# Shaping an antibody Fv against the Elf-5 PNT domain

The binder covers a largely helical surface on the PNT domain of bovine ETS-related transcription factor Elf-5, where a lysine and an arginine lie among exposed aromatic side chains.

Target sequence: YPAFEHQTACDSYWTSVHPEYWTKRHVWEWLQFCCDQYKLDANCISFCHFNISGLQLCGMTQEEFMEAAGVCGEYLYFILQSIRSQG

Starting Fv: VH: QVQLVQSGAEVKKPGSSVKVSCKASGGTVRNYEDHWVRQAPGQGLEWMGGIDSSNGDIDYNQRFKGRVTITADESTSTAYMELSSLRSEDTAVYYCARGVQDERGFYPIAYWGQGTLVTVSS VL: DIVMTQTPLSLSVTPGQPASISCRSSQSVLLDENQELLHWYLQKPGQSPQLLIYFVSNRASGVPDRFSGSGSGTDFTLKISRVEAEDVGVYYCMQDFRLPLTFGQGTKLEIK

Structure prediction before any mutation:
């Protein structure tokens, strides 16, 4: 999965906030960014299942991501872990 | 039905701060978002920020970054918005507005306060 | 920021005639299939805004059925089938999907 330090979304709200502190609208913006950056089909993602805070998002398992977003969920899960591991 | 009652009009000098209150009454809704929206004379509506009642999460419009502080006091059912370093361009009516949780878990803004005129003049 | 563009900005209508207001967003406000976070508000002269339509097409409580909303993706329309004198005011579309929340410029409706 890609390295996020080279693929920042300049002037986006979520990039200045740690994932555990994202609001639900930060989460939605991050999802849209991932879809645009990695050419994920946004129609595979049930944004209603991501009507949650970053704290709740960070508590989701890989399986829960896949239930909410199908194959896109696996990518989203690992992208999130990559962001979280970069302090 | 929720009613939002705001504090009264204020006249302020440039460089000072203003704090507007918004007291909610009626209704039994536990989950809501409180938003602040302003309207300069003869102009449209501009969102300033909002707070989620369930977890205290706050989103700010970055246009106001560093000047707007949103807080809430659950014990008095009152939300507050403070705008600092006031300029003449901040003369506007300031609204609080509440989105209540619908059956799908979203918070469409549905209730508005009466508005608070803040005039900034030297 | 998602820019919400309304047309027309001003509308003068004979009572009993239809009116139509367009709102275009600079980006999709689609959350998922058939769920756009696009809402309409009316601000009558001297009053606070009031919710008319939420999620594109759902009328708020107490809103007459002569008001209807439609659209998808980035193009949305508010229609008034028969304009009445009480409908005067400024109509705003608004999206609450992406930060910052943004309103259209407003469409002023007047009776001719």
């Amino acid at each position: 999965y890609p390295a996020f330090e080279h693929q920042t979304a300049c002037d986006s709200y979520w990039t200045s906030v740690h994932p555990e502190y994202w609001t639900k609208r930060h989460v939605w913006e991050w999802l849209q960014f991932c879809c645009d950056q990695y050419k994920l089909d946004a129609n595979c993602i049930s944004f209603c299942h991501f009507n949650i805070s970053g704290l709740q998002l960070c508590g989701m398992t890989q399986e829960e991501f896949m239930e909410a977003a199908g194959v896109c969920g696996e990518y989203l899960y690992f992208i999130l872990q990559s962001i979280r591991s970069q302090g | 039905q929720v009613q939002l009652v705001q504090s009264g009009a204020e006249v302020k000098k440039p460089g000072s701060s203003v704090k507007v209150s918004c007291k909610a009454s009626g209704g039994t809704v536990r989950n809501y978002e409180d938003h602040w929206v302003r309207q300069a004379p003869g102009q449209g509506l501009e969102w300033m920020g909002g707070i989620d009642s369930s977890n205290g999460d706050i989103d700010y419009n970055q246009r106001f970054k560093g000047r707007v502080t949103i807080t809430a006091d659950e014990s008095t059912s009152t939300a507050y918005m403070e705008l600092s370093s006031l300029r003449s361009e901040d003369t506007a009516v300031y609204y609080c507005a509440r989105g209540v949780q619908d059956e799908r878990g979203f918070y469409p803004i549905a209730y508005w306060g009466q508005g608070t005129l803040v005039t900034v003049s030297s | 920021d998602i820019v919400m563009t309304q047309t027309p900005l001003s509308l003068s209508v004979t009572p009993g005639q239809p009116a139509s207001i367009s709102c275009r967003s600079s980006q999709s406000v689609l959350l998922d299939e058939n769920q756009e976070l696009l809402h309409w508000y009316l601000q009558k002269p001297g009053q606070s805004p009031q919710l008319l339509i939420y999620f594109v097409s759902n009328r708020a409580s107490g809103v007459p059925d002569r008001f209807s909303g439609s659209g998808s993706g980035t193009d949305f329309t508010l229609k008034i089938s028969r304009v009445e004198a009480e409908d005067v005011g400024v109509y705003y579309c608004m999206q609450d999907f992406r930060l910052p929340l943004t309103f259209g410029q407003g469409t002023k409706l007047e009776i001719k």

Every structure and effect described here rests on a model's prediction of the interface, not on measurement. Binder residues are marked VH or VL and numbered sequentially along each chain.

At the start, VH Glu33 forms salt bridges with target Lys24 and Arg25, while VH Asp57 and Asp59 rest on target Thr23. VH Gln62 and VL Leu99 and Pro100 meet target Tyr13. VH Phe106 and VL Leu31 and Leu37 cover target Trp28.

## 1. VL Glu33Trp

Q: What does a large aromatic in place of this CDR-L1 acid do?

A: The mutant is predicted to bind far worse, and the starting design stays. The glutamate has no steady target contact. With tryptophan, the model cannot place the binder reliably, so contacts offer no explanation.

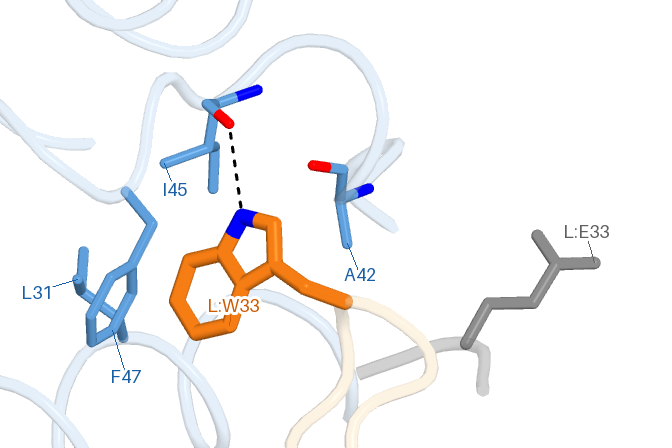
VL Glu33Trp near target Leu31, Ala42, Ile45 and Phe47, with the old binder overlaid on the new pose (old side chain gray, new orange, target blue). The close-ups each come from a single predicted structure, whose polar contacts are dashed; the description keeps to bonds found in a majority of the models.

## 2. VL Glu33Trp and VL Asn34Leu

Q: What if the same tryptophan has a leucine beside it?

A: By the model, this pair is far less likely to bind, and it is dropped. Neither original residue holds the target steadily, and the new pose is again uncertain. Extra hydrophobic surface does not rescue the tryptophan.

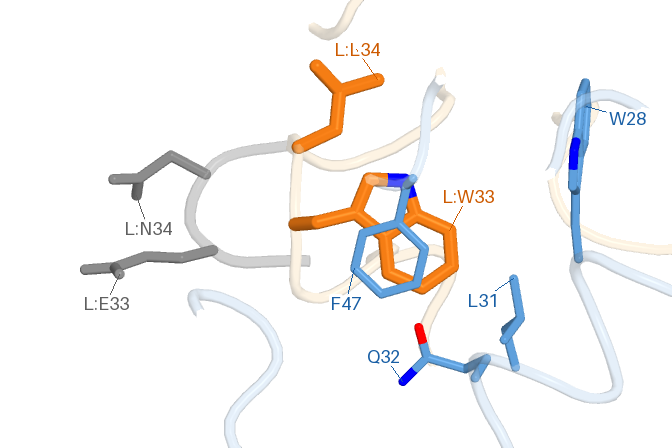
VL Glu33Trp and Asn34Leu near target Trp28, Leu31, Gln32 and Phe47, with the old binder overlaid on the new pose.

## 3. VL Val29Ala and VL Glu33Trp

Q: What if the tryptophan comes with a smaller residue earlier in CDR-L1?

A: This mutant is predicted to bind far better and becomes the running best. VL Trp33 now lies against target Trp28 and Phe47, while VL Ala29 only grazes target Gln32. VH Phe106 gains target Phe47 and VL Leu30 gains target Asp36, although some other VL packing is lost.

Only the alanine separates this from mutant 1, so it makes the difference when tryptophan is present. Since neither valine nor alanine offers much contact, the smaller side chain probably lets the loop settle differently.

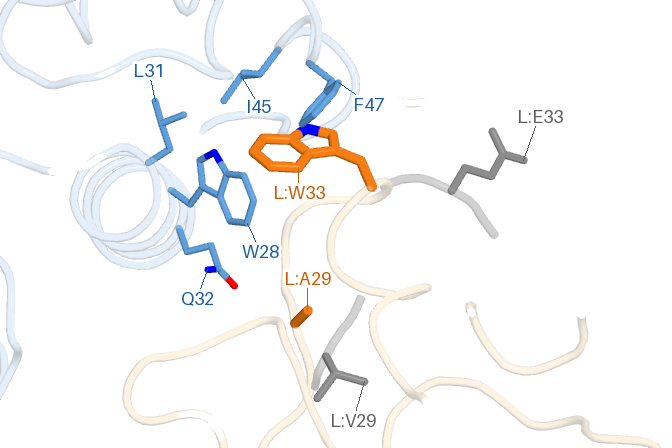
VL Val29Ala and Glu33Trp near target Trp28, Leu31, Gln32, Ile45 and Phe47, with the old binder overlaid on the new pose.

## 4. VH Asp59His

Q: How does histidine compare with aspartate in CDR-H2?

A: It is predicted to be very harmful and is discarded. Histidine keeps the hydrogen bond to target Thr23 and the packing against target Thr23 and Arg25. However, VH Glu33 and Asp52 both lose salt bridges to target Lys24, and VL Asp1 approaches the like-charged target Asp11. New backbone hydrogen bonds do not compensate. A small acid may help seat the binder on this basic patch.

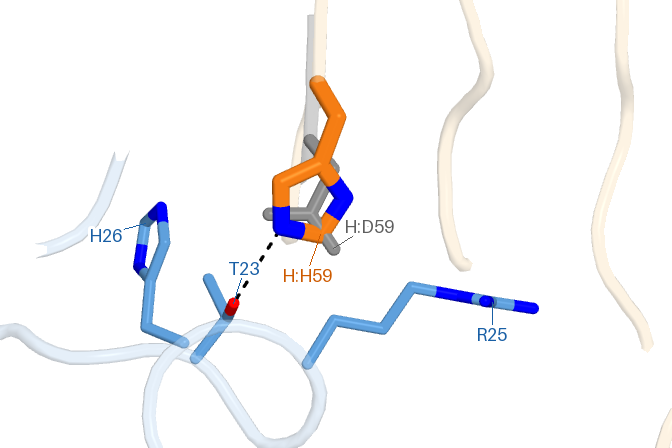
VH Asp59His with target Thr23, Arg25 and His26.

## 5. VH Val29Phe and VL Asn34Leu

Q: What follows from a phenylalanine in CDR-H1 and a leucine in CDR-L1?

A: The pair is more likely to bind, by the model, and both substitutions join the running best. Where asparagine only brushes target Trp28 and Gln32, VL Leu34 packs against them. VL Leu31 also gains target Ala42 and Ile45. VH position 29 makes no steady contact before or after, so leucine covering the target's indole ring is the likelier cause, though neither substitution is tested alone.

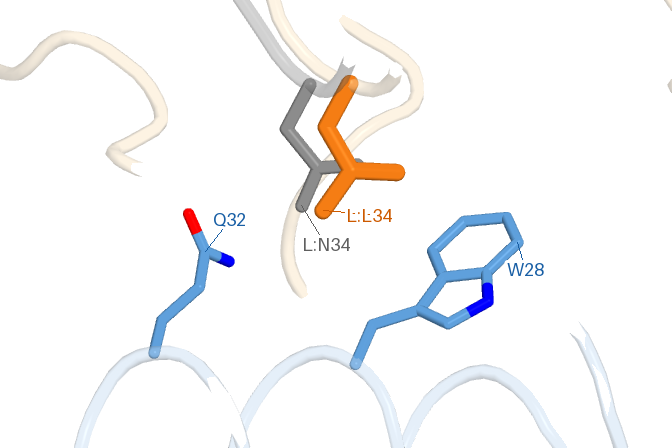
VL Asn34Leu with target Trp28 and Gln32.

## 6. VH Gly105Met

Q: What happens when this CDR-H3 glycine acquires a long side chain?

A: Predicted binding is about the same, and glycine stays. Faint contact with target Phe47 and Asn51 gives way to a backbone hydrogen bond to that asparagine, while VH Phe106 loses its packing on target Phe47. Gain and loss may cancel.

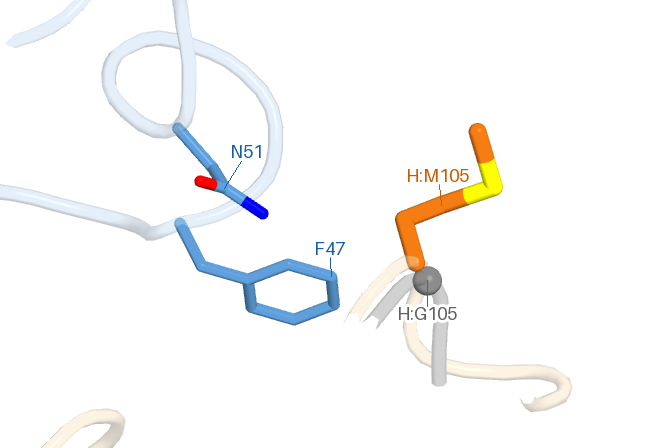
VH Gly105Met with target Phe47 and Asn51.

## 7. VH Asp57Gln and VH Arg104Phe

Q: What does removing a charge from both CDR-H2 and CDR-H3 do?

A: The mutant is predicted to bind slightly worse and is not kept. VH Gln57 still rests on target Thr23 and adds hydrogen bonds to the backbone of target Tyr21 and Trp22. VH position 104 only skims target Phe47 either way. Meanwhile, target Arg25 loses packing from VH Asp59 and a backbone hydrogen bond with VL Asp96, which may outweigh the gains.

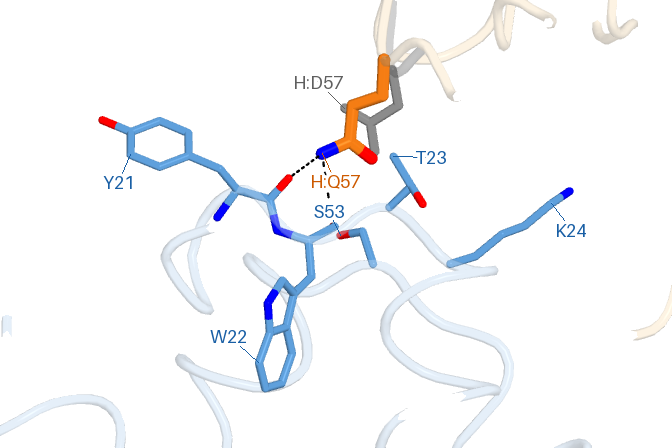
VH Asp57Gln with target Tyr21, Trp22, Thr23, Lys24 and Ser53.

## 8. VH Phe106Thr

Q: How does a small polar residue fare in place of this CDR-H3 ring?

A: It is predicted to be harmless but no improvement, so phenylalanine stays. Threonine keeps contact with target Phe47 and gives up target Trp28. New polar contacts, including a salt bridge from VH Asp59 to target Arg25, may make up the difference.

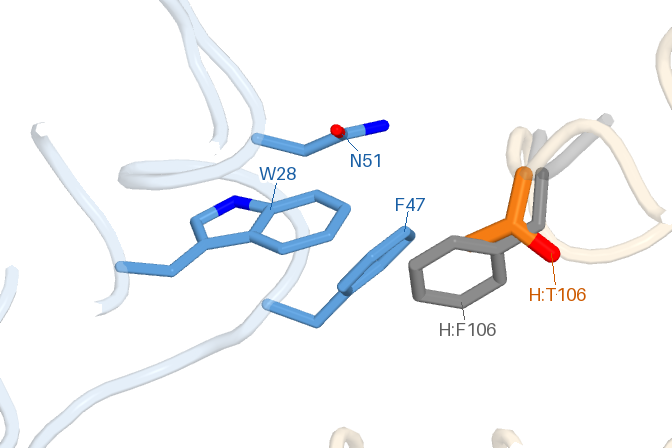
VH Phe106Thr with target Trp28, Phe47 and Asn51.

## 9. VH Glu33Tyr and VL Asp96Tyr

Q: What if tyrosines replace acids in CDR-H1 and CDR-L3?

A: The model finds this mutant far less likely to bind, and it is dropped. VH Glu33 bridges to target Lys24 and Arg25, whereas its replacement makes no steady contact. VL Tyr96 keeps the backbone hydrogen bond to target Arg25 but trades a salt bridge for packing. Lost charge pairing is the probable cause, though the two substitutions are not separated.

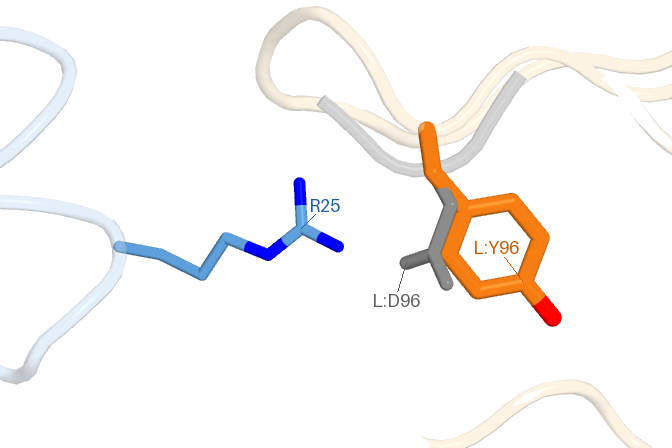
VL Asp96Tyr with target Arg25.

## 10. VH Glu103Pro and VL Arg98Gln

Q: What comes of proline in CDR-H3 and glutamine in CDR-L3?

A: Predicted binding hardly moves, and neither is kept. VH position 103 has no steady contact in either form. VL Gln98 lies against target Glu29 as arginine does, suggesting that this contact does not need a positive charge.

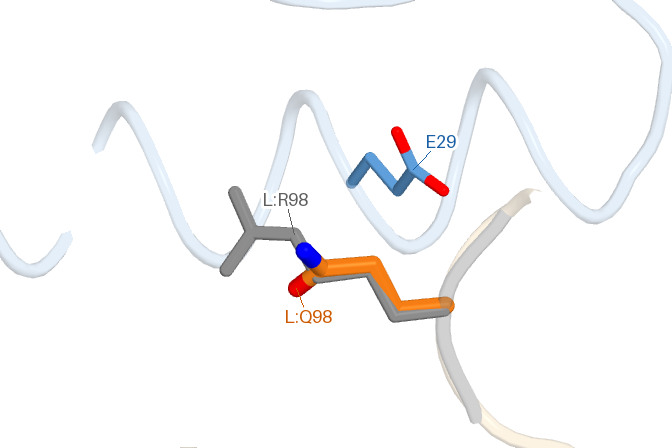
VL Arg98Gln with target Glu29.

## 11. VL Leu30Tyr

Q: How does tyrosine compare with this CDR-L1 leucine?

A: The mutant is about as likely to bind, by the model, so leucine remains. Both residues pack against target Gln32 and Asp36 and make a backbone hydrogen bond to the former. Tyrosine also reaches target Cys35 and hydrogen-bonds to target Asp36, showing that extra contacts need not improve the prediction.

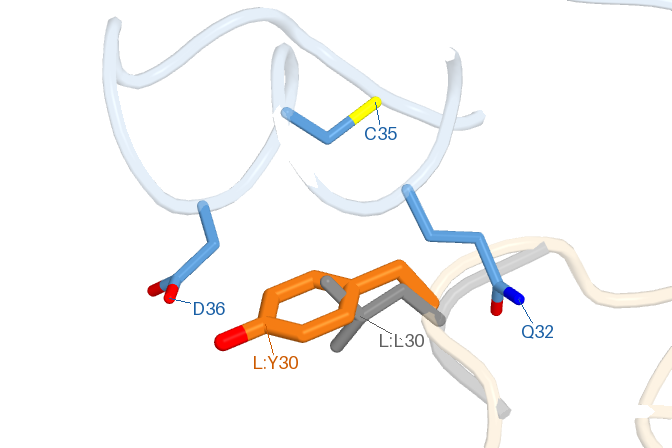
VL Leu30Tyr with target Gln32, Cys35 and Asp36.

## 12. VH Gln101Lys and VL Asp32Glu

Q: What do a lysine in CDR-H3 and a longer acid in CDR-L1 do?

A: Together they are predicted to be neutral, and the running best stands. VH position 101 has no steady contact before or after, and either acid at VL position 32 merely grazes target Asn43. Both positions appear peripheral.

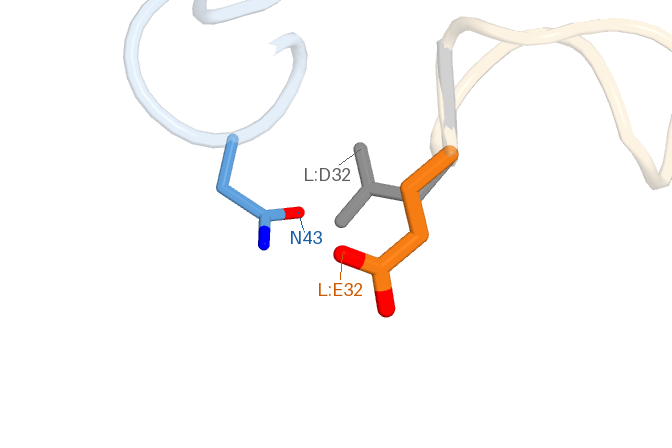
VL Asp32Glu with target Asn43.

## 13. VH Arg104Met

Q: What if this CDR-H3 residue stays long but loses its charge?

A: The substitution is predicted to be harmless, with no gain, and is not adopted. Methionine, like arginine, only skims target Phe47, so the charge seems to contribute little.

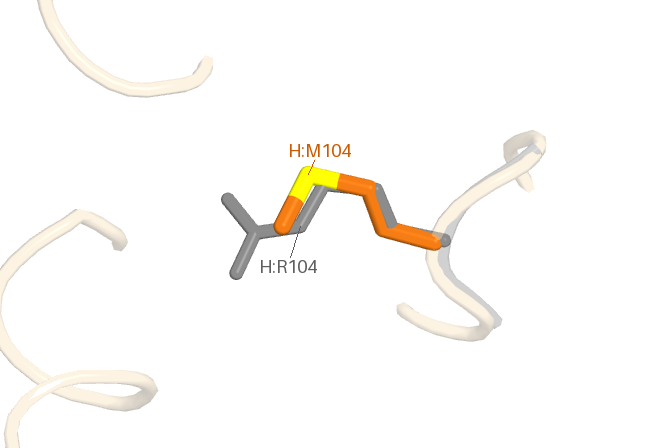
VH Arg104Met, with no target residue near enough to draw.

## 14. VH Ile58Thr

Q: What does a more polar branched residue do in CDR-H2?

A: Predicted binding is essentially unchanged, and isoleucine stays. Either side chain scarcely reaches target Thr23. VL Gln27 and Arg98 pick up contacts with target Asp11, without evident benefit.

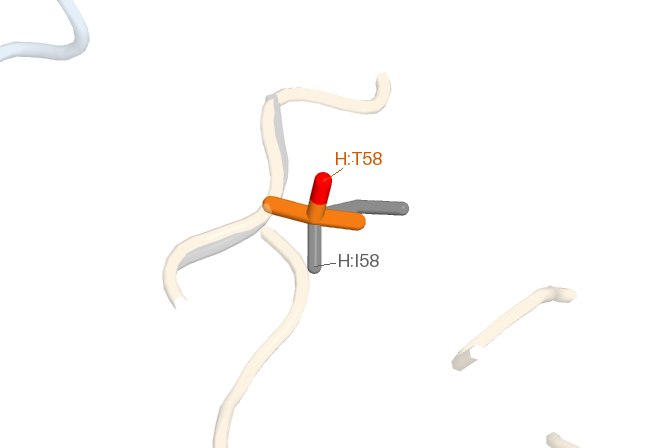
VH Ile58Thr, with no target residue near enough to draw.

## 15. VH Phe106Met and VL Asp96Leu

Q: How do methionine in CDR-H3 and leucine in CDR-L3 fare together?

A: The mutant is predicted to bind about equally well and is not carried forward. VH Met106 keeps target Phe47 and loses target Trp28, as threonine does. VL Leu96 loses the salt bridge to target Arg25 but retains the backbone hydrogen bond. That bridge thus looks dispensable, which points to the loss of VH Glu33, or to tyrosine's bulk, as the trouble in mutant 9.

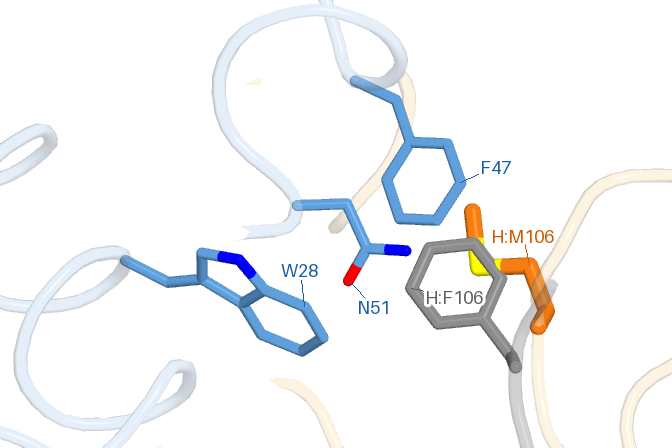
VH Phe106Met with target Trp28, Phe47 and Asn51.

## 16. VH Tyr107Glu and VL Ala29Thr

Q: What results from an acid in CDR-H3 and a threonine in CDR-L1?

A: The pair is predicted to be strongly harmful and is discarded. Both positions turn faint contacts into polar bonds: VH Glu107 forms a salt bridge with target Lys24, and VL Thr29 hydrogen-bonds to target Gln32. Yet VH Gln62 leaves target Tyr13 for target Cys10 and Asp11, suggesting a shifted binder. Threonine is branched like the original valine and may undo alanine's benefit, but the glutamate could also be responsible.

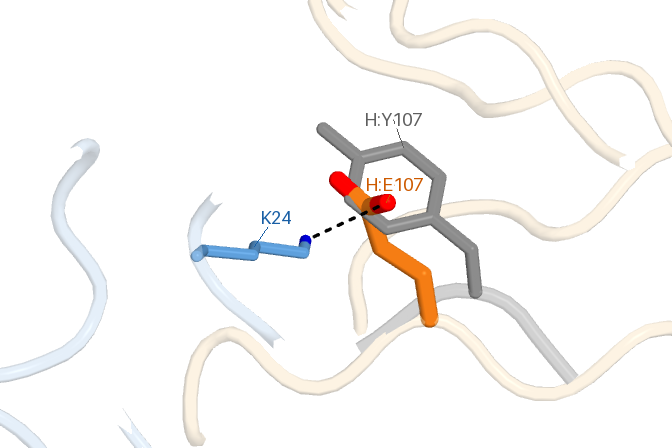
VH Tyr107Glu with target Lys24.

## 17. VL Trp33Gln

Q: What happens when glutamine replaces the CDR-L1 tryptophan?

A: The mutant is predicted to bind slightly better and becomes the running best. Tryptophan touches target Trp28, Ser46, Phe47, Phe50 and Asn51 and hydrogen-bonds to the backbone of target Ile45. Glutamine keeps only target Phe47. However, VL Leu31 and Leu34 now also reach that ring, and VH Gly105 regains a backbone hydrogen bond to target Asn51. The slimmer side chain may let its neighbours close in.

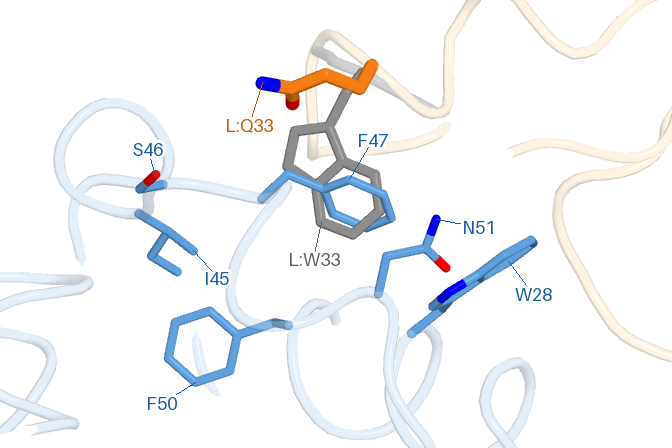
VL Trp33Gln with target Trp28, Ile45, Ser46, Phe47, Phe50 and Asn51.

## What this target wants from a binder

Mutant 17 is the overall best, carrying VH Val29Phe and VL Val29Ala, Glu33Gln and Asn34Leu. It is predicted to bind far better than the start, with a confidently modelled interface.

Final Fv: VH: QVQLVQSGAEVKKPGSSVKVSCKASGGTFRNYEDHWVRQAPGQGLEWMGGIDSSNGDIDYNQRFKGRVTITADESTSTAYMELSSLRSEDTAVYYCARGVQDERGFYPIAYWGQGTLVTVSS VL: DIVMTQTPLSLSVTPGQPASISCRSSQSALLDQLQELLHWYLQKPGQSPQLLIYFVSNRASGVPDRFSGSGSGTDFTLKISRVEAEDVGVYYCMQDFRLPLTFGQGTKLEIK

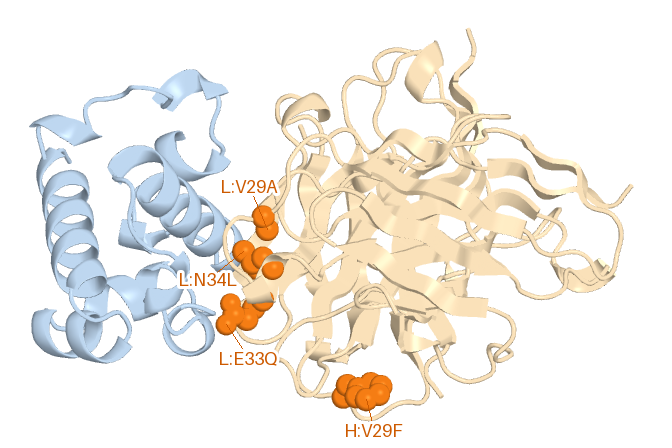
The whole final complex, with the target pale blue, the binder pale orange and side chains that differ from the start as orange spheres.

The predictions favor acids around target Thr23, Lys24 and Arg25: VH Glu33 and Asp52 for salt bridges, and VH Asp59 for a hydrogen bond and packing. They also favor keeping target Tyr13 against VH Gln62 and VL Leu99 and Pro100.

Across target Trp28, Gln32 and Phe47, they favor nonpolar packing from VL Leu30, Leu31 and Leu34, supported by a small residue at VL position 29. With that support, VL position 33 accepts tryptophan, and glutamine does slightly better. VH position 106 contacts target Phe47 without needing a ring.

The predictions disfavor histidine at VH position 59, VL Trp33 alongside VL Val29, paired tyrosines at VH position 33 and VL position 96, and VH Glu107 combined with VL Thr29. Throughout, they favor preserving the fit over the basic and aromatic patches above adding individual contacts.